The target was an N-acylglucosamine 2-epimerase from Bacteroidota, and the sequence used may represent one domain of it. The site was mostly helical, with aromatic and aliphatic side chains surrounding an arginine, and a loop at one edge.

Target sequence: MKQYLNLYKEELLNNVIPFWEKNSPDKVNGGYFTCLDQFGKVYDTDKFVWLQARQVWMFAMLYDQVKPNTEWLDLAKNGADFLIKHGRDKNGAFYFL

Starting minibinder, 90 residues: SNFNELAEEFDKVFYRIISGEVSEATRREIVRLIRKFKRFMPEELSEVLEAYDNTTDPKERERILKRLILMVFLEQKYQEYKEMQRRGNQ

Modelled complex:
Amino acid sequence: MKQYLNLYKEELLNNVIPFWEKNSPDKVNGGYFTCLDQFGKVYDTDKFVWLQARQVWMFAMLYDQVKPNTEWLDLAKNGADFLIKHGRDKNGAFYFL
Amino acid sequence: SNFNELAEEFDKVFYRIISGEVSEATRREIVRLIRKFKRFMPEELSEVLEAYDNTTDPKERERILKRLILMVFLEQKYQEYKEMQRRGNQ
């Protein structure tokens, strides 16, 4: 049986994670927007490999450690595909320590 | 010093790890940085750090390390979210 981490702040699960889950995906070009205002509006569309990799890893670990929400896994997979197609890192970006 | 400076240092070591520089040295380095986050979230982080320190099985240590890293990232996202709300209210 897999043991899941209980998030120590309800606001993380109720507000913070949903904000990024809803507003960060780039439904046209793939990957994630990281320059968002408080309403989730994108103000800069530039994408940086290290921020993409961090967010891929975060959604994967949320799926693996917090709860098996398939939407989190799908977000991680989509970001990973974007990095494979467009990233400059030859190592493939998916190291789970 | 301040949260953002520590977070930037943490992110640099993390990126080295996911880029393939996974060694005992980089693991020790990121754990050392994680301990510095205790002053921002001491009770929650301290409990998981104690579990890490008391675990000798390599697979379980790796699982706990991933939890520690996730907790730091979630705290960063929380701080970023709260800062967005603060600036929007000015």

All structures and all statements about binding came from computed predictions of the interface, not from measurements.

In the starting design, binder helix 4 lay along the site, with L70, F73 and L74 against a hydrophobic patch that included target W57, M58 and L62. On binder helix 1, Y15 touched target W50, and D11 formed a salt bridge with target R54. This design served as the first lead. Each step changed the current lead, meaning the best design so far, and was compared with it.

## Step 1

Changing E to D at position 44 and L to D at position 74 gave a design predicted to bind far more weakly, and it was dropped. Binder E44 had touched target Y8, while L74 had nestled among target L12, I17, M58 and L62. The variant could not be placed reliably. Burying a short, charged aspartate among hydrophobic residues was a plausible cause, although the changes were not tested separately.

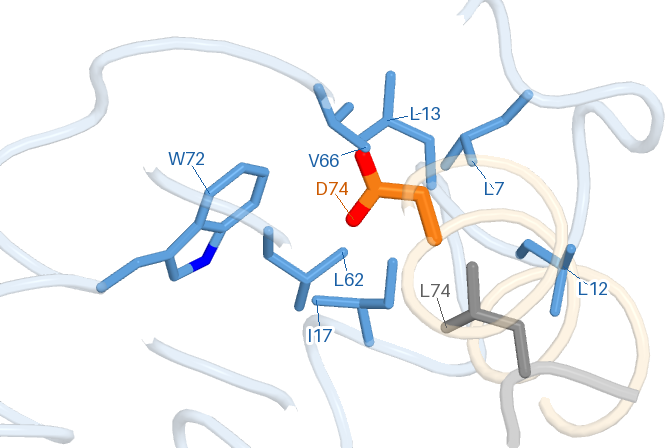
L to D at position 74 is overlaid on the earlier pose near target L12, I17 and L62, with the old side chain gray, the new one orange and target residues blue. In every panel, a dashed line is a polar contact in that particular model; some don't hold up in repeat predictions, and the text doesn't count them.

## Step 2

The changes were Y to F at position 15, K to A at position 66 and E to M at position 75. Predicted binding was much weaker, and none was kept. Binder F15 still met target V49 and W50 and added F96, but the small A66 retained only target W57, losing M61 and F96. Methionine at 75 could not reproduce glutamate's hydrogen bond to target Y8 or its salt bridge with K9. Either set of losses may have mattered.

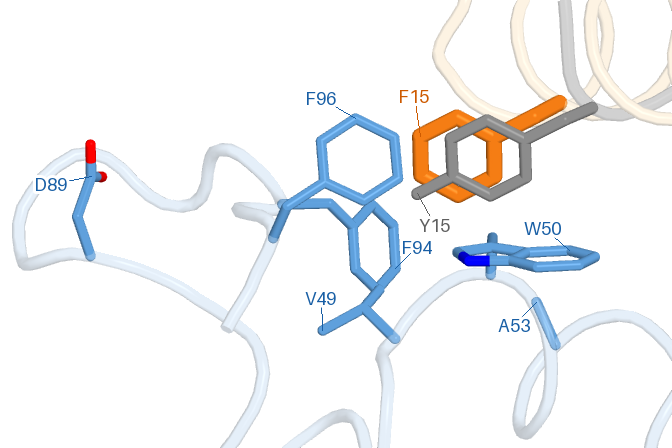
Y to F at position 15 is shown with target V49, W50 and F96.

## Step 3

With L to F at position 45 and Y to I at position 78, predicted binding was about the same, so the current lead stayed. Position 45, on helix 3, had no stable target contact in either form. Binder I78 kept target L12 and exchanged K9 and E11 for Y8 and V16. The new packing may have offset the loss of nearby salt bridges to target K9 and E11.

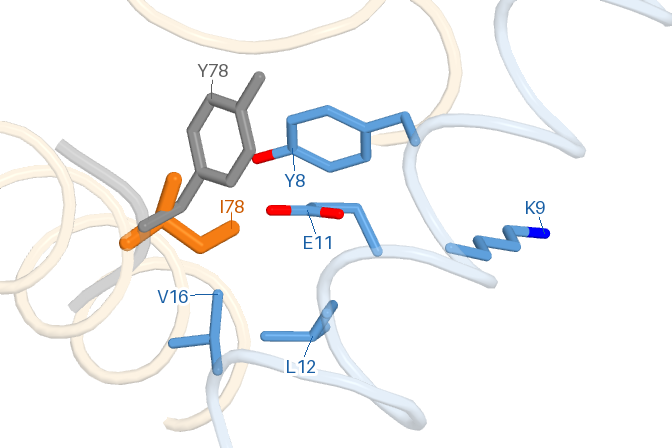
Y to I at position 78 is shown with target Y8, L12 and V16.

## Step 4

This step combined L to K at position 74, E to D at position 75 and G to S at position 88. The variant was predicted to bind far more weakly and was discarded. No dependable pose emerged, leaving the cause uncertain. The changes put at risk both the hydrophobic packing of binder L74 and the polar bonds from E75 to target Y8 and K9. Binder G88 had only grazed target Q38.

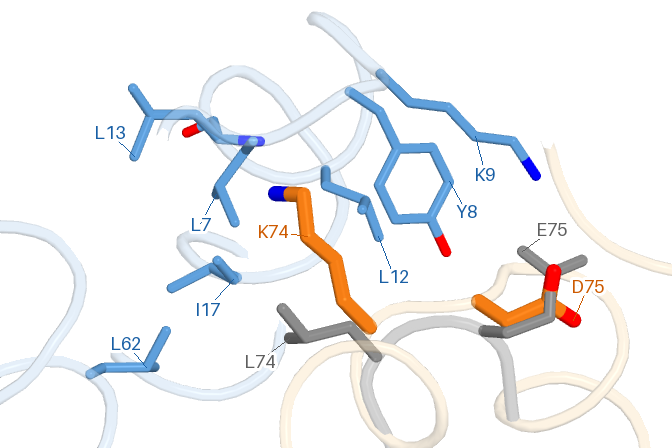
L to K at position 74 and E to D at position 75 are overlaid on the earlier pose near target Y8, K9 and L12.

## Step 5

E to Y at position 44 with F to W at position 73 weakened predicted binding sharply, and the current lead was retained. The larger ring of binder W73 reached target M58 as well as R54 and W57. However, binder positions 44 and 71 both lost target Y8, and the salt bridge to target K9 disappeared. Those losses may have outweighed the extra packing.

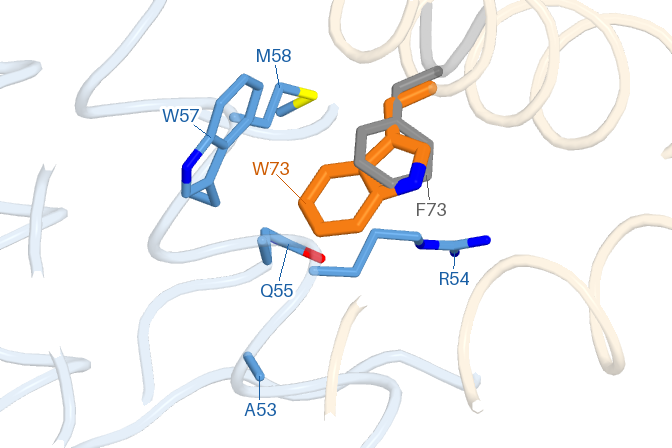
F to W at position 73 is shown with target R54, W57 and M58.

## Step 6

A variant with I to Q at position 17, L to Y at position 70 and L to K at position 74 was predicted to bind about as tightly as the current lead, which it did not replace. Binder Q17 lost target L97, Y70 lost target M58, and K74 kept only target L12. New contacts, including a backbone hydrogen bond between binder K77 and target W20, may have compensated. Lysine at 74 was thus tolerated here and could not by itself explain step 4.

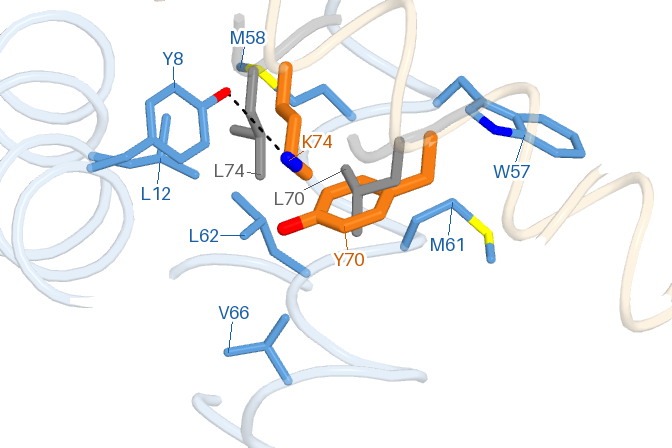
L to Y at position 70 and L to K at position 74 appear with target L12, M61 and L62.

## Step 7

After changes of R to E at position 67 and E to T at position 80, the design was predicted to bind more weakly and was set aside. Position 67 traded a hydrogen bond to target Q65 for one to the backbone of target M1, while binder T80 rested on target W20. Chain ends are often mobile, so the new bond may have been a poor substitute.

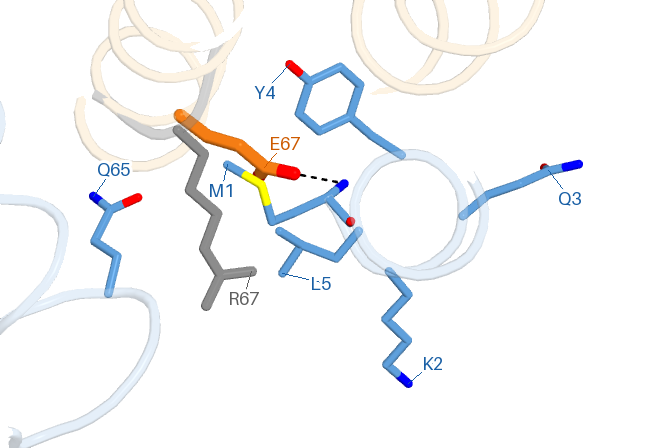
R to E at position 67 is shown with target M1 and Q65.

## Step 8

F to H at position 73 and Q to E at position 76 produced a design predicted to bind more tightly, which became the current lead. Binder H73 lay against target R54 and W57, as phenylalanine had. At 76, a hydrogen bond to target R54 became a salt bridge, and binder F14 also gained contact with that arginine. Charge pairing was the likelier explanation, though neither change was isolated.

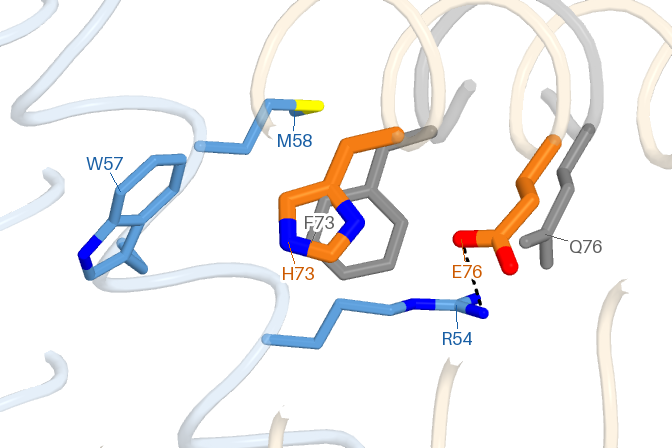
F to H at position 73 and Q to E at position 76 appear with target R54, W57 and M58.

## Step 9

Next came M to Y at position 84 and R to S at position 87. The variant was predicted to bind much more weakly and was not kept. Flexible binder M84 had contacted target F19, W20 and Q38, whereas tyrosine met W20 and L36. Position 87 made no lasting contact either way, suggesting that the rigid ring at 84 fitted this edge of the site poorly.

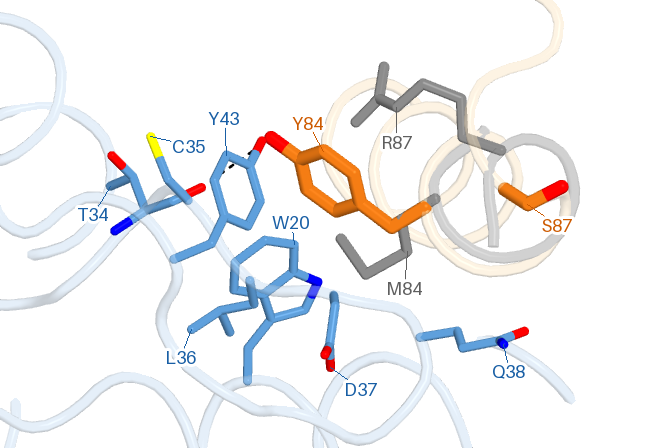
M to Y at position 84 and R to S at position 87 appear with target W20, L36 and Q38.

## Step 10

The changes were H to F at position 73, Y to E at position 78 and M to I at position 84. Predicted binding tightened, and all were carried into the current lead alongside E76. The restored F73 kept target R54 and W57, while binder E78 touched target V16 in place of K9, E11 and L12. Binder I84 held target F19, W20 and Q38 and added D37. Binder K77 and E80 also gained contacts with target W20, so a better fit around that tryptophan may have contributed.

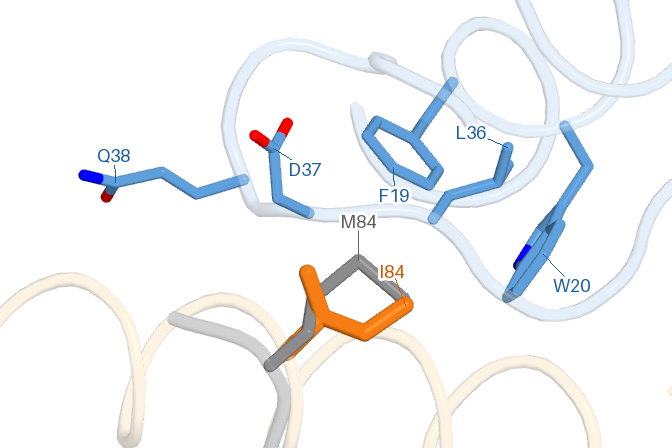
M to I at position 84 is shown with target F19, W20, D37 and Q38.

## Step 11

Introducing L to N at position 45 and K to P at position 77 made predicted binding far weaker, and both were rejected. Binder L45 had no regular target partner, but K77 had lain against target W20 and M58 and hydrogen-bonded to W20 and Q55. The variant had no trustworthy pose. Proline lacks the backbone hydrogen needed within a helix and may have distorted helix 4.

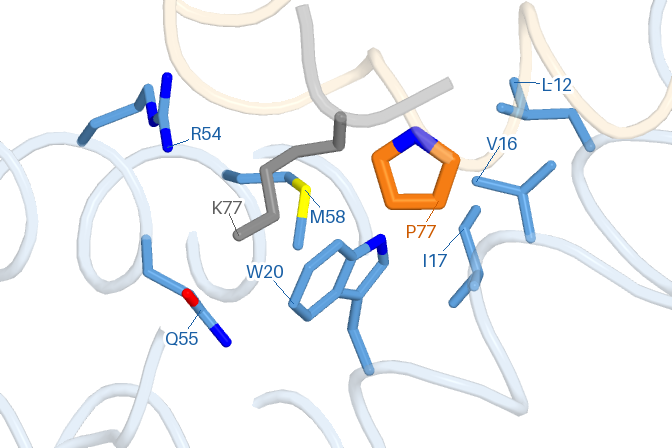
K to P at position 77 is overlaid on the earlier pose near target W20, Q55 and M58.

## Step 12

This step changed K to R at position 12, Y to Q at position 15 and E to S at position 78. The design was predicted to bind more weakly and was dropped. Binder R12 lost target W50, and Q15 kept that tryptophan but lost target V49 and A53. Since binder S78 still met target V16, reduced packing by helix 1 seemed the more likely cause.

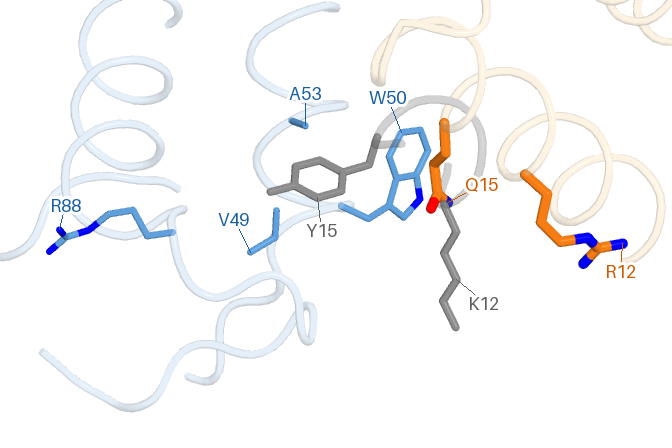
Y to Q at position 15 and K to R at position 12 appear with target V49, W50 and A53.

## Step 13

I to L at position 69, F to Q at position 73 and E to I at position 80 together weakened predicted binding, leaving the current lead in place. Positions 69 and 80 kept their respective target partners, W57 and W20. Binder Q73 also touched target W57 but no longer met R54. A flat ring can lie along an arginine, and glutamine may have replaced that surface poorly.

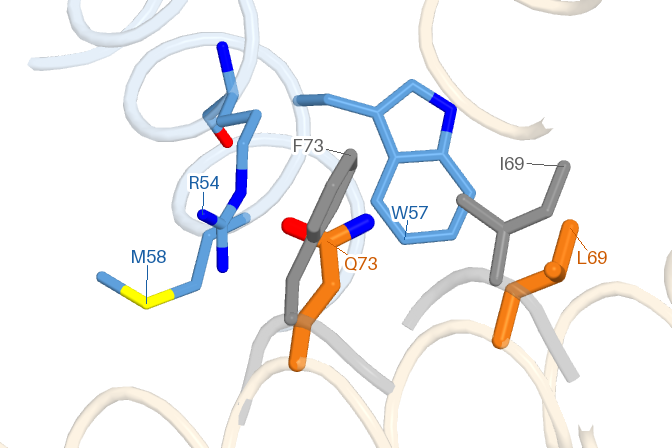
F to Q at position 73 and I to L at position 69 appear with target R54, W57 and M58.

## Step 14

With E to V at position 43, E to W at position 78 and N to H at position 89, the binder was predicted to bind more weakly, and the changes were discarded. Position 43 stayed off the interface, and 89 only brushed target Q38. Binder W78 added target K9, E11 and L12 to V16, while binder D11 lost its packing against target W50. The contacts did not clearly explain the result.

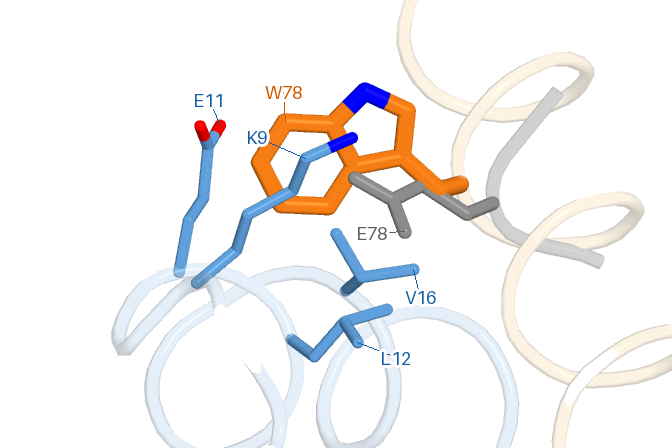
E to W at position 78 is shown with target K9, E11, L12 and V16.

## Step 15

Changing E to K at position 44 and F to I at position 73 left predicted binding essentially unchanged, and the current lead stood. Position 44 went from skimming target Y8 to resting on target L5. Binder I73 preserved contact with target R54 and W57 and added M58, suggesting that a branched hydrophobic side chain could stand in for the ring.

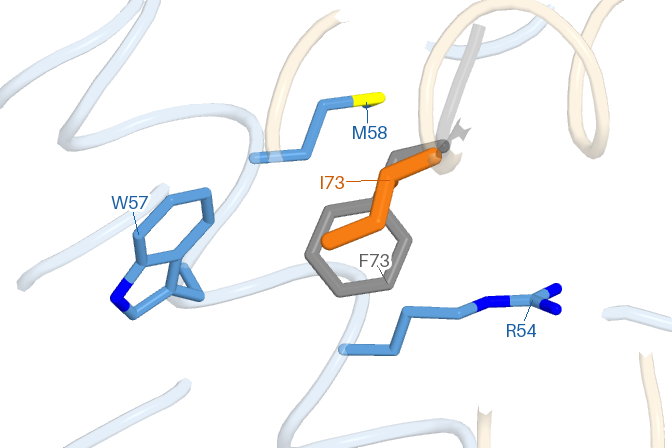
F to I at position 73 is shown with target R54, W57 and M58.

## Step 16

The variant carrying D to P at position 11, E to D at position 44 and L to F at position 70 was predicted to bind far more weakly and was rejected. The binder shifted on the site. Its P11 lost both target W50 and the salt bridge to target R54, and may have disturbed helix 1. Binder F70 left target M58 for L62 and V66 while keeping M61, and position 44 remained peripheral. The individual effects could not be separated.

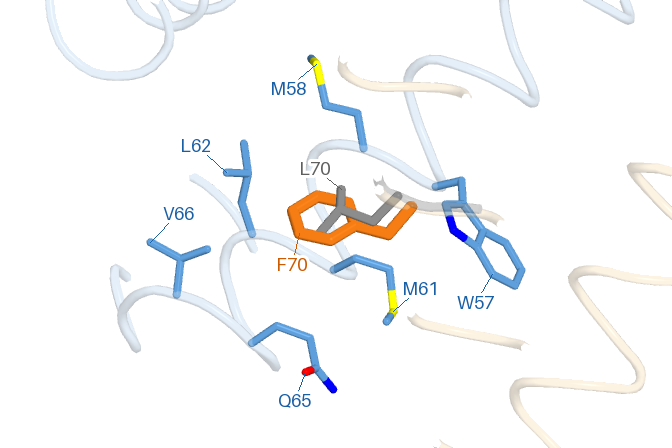
L to F at position 70 is shown with target M58, M61, L62 and V66.

## Step 17

L to V at position 45 and E to D at position 76 gave much weaker predicted binding, and neither was kept. Binder V45 stayed off the interface and D76 still paired with target R54, so their own contacts offered no explanation. Helix 1, however, lost contacts around target V49, W50 and A53. The shorter acid or altered packing within the binder may have displaced it.

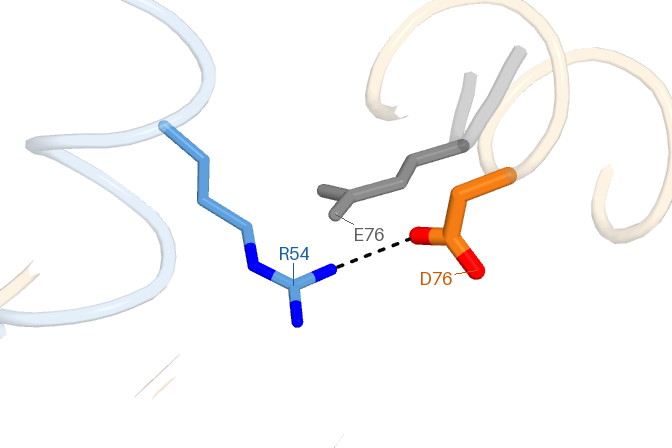
E to D at position 76 is shown with target R54.

## The resulting design

The best design came from step 10 and was predicted to bind far more tightly than the start, with a confidently modelled interface. It carried Q to E at position 76, Y to E at position 78 and M to I at position 84.

Final sequence: SNFNELAEEFDKVFYRIISGEVSEATRREIVRLIRKFKRFMPEELSEVLEAYDNTTDPKERERILKRLILMVFLEEKEQEYKEIQRRGNQ

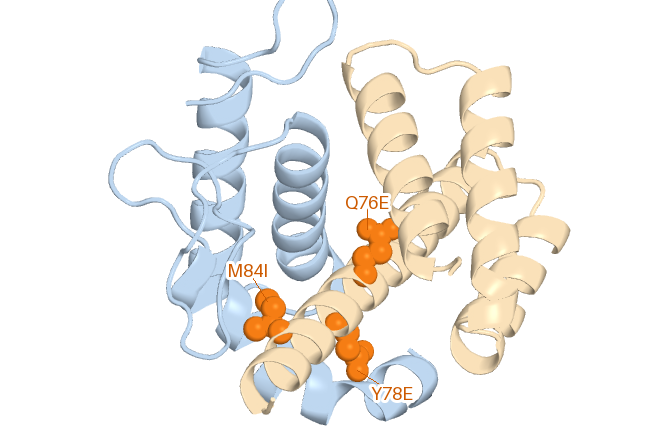
The final complex is shown with the target pale blue, the binder pale orange and the side chains that differ from the start as orange spheres.

Because changes came in groups, preferences at single positions remained inferences. The predictions favored a hydrophobic face on binder helix 4, with L70 and L74 around target M58, and phenylalanine, histidine or isoleucine at 73 against target R54 and W57. Binder Y81 and a compact aliphatic residue at 84 covered the region of target F19 and W20. They also favored binder D11 and E76 as acidic partners for target R54, binder K77 against target W20, and binder F14 and Y15 as aromatic partners for target W57 and W50.

The predictions argued against proline in either contacting helix, aspartate at 74 or 76, glutamine at 15 or 73, tryptophan at 73 or 78, and tyrosine at 84. Overall, they favored closely fitting side chains and paired charges over added bulk.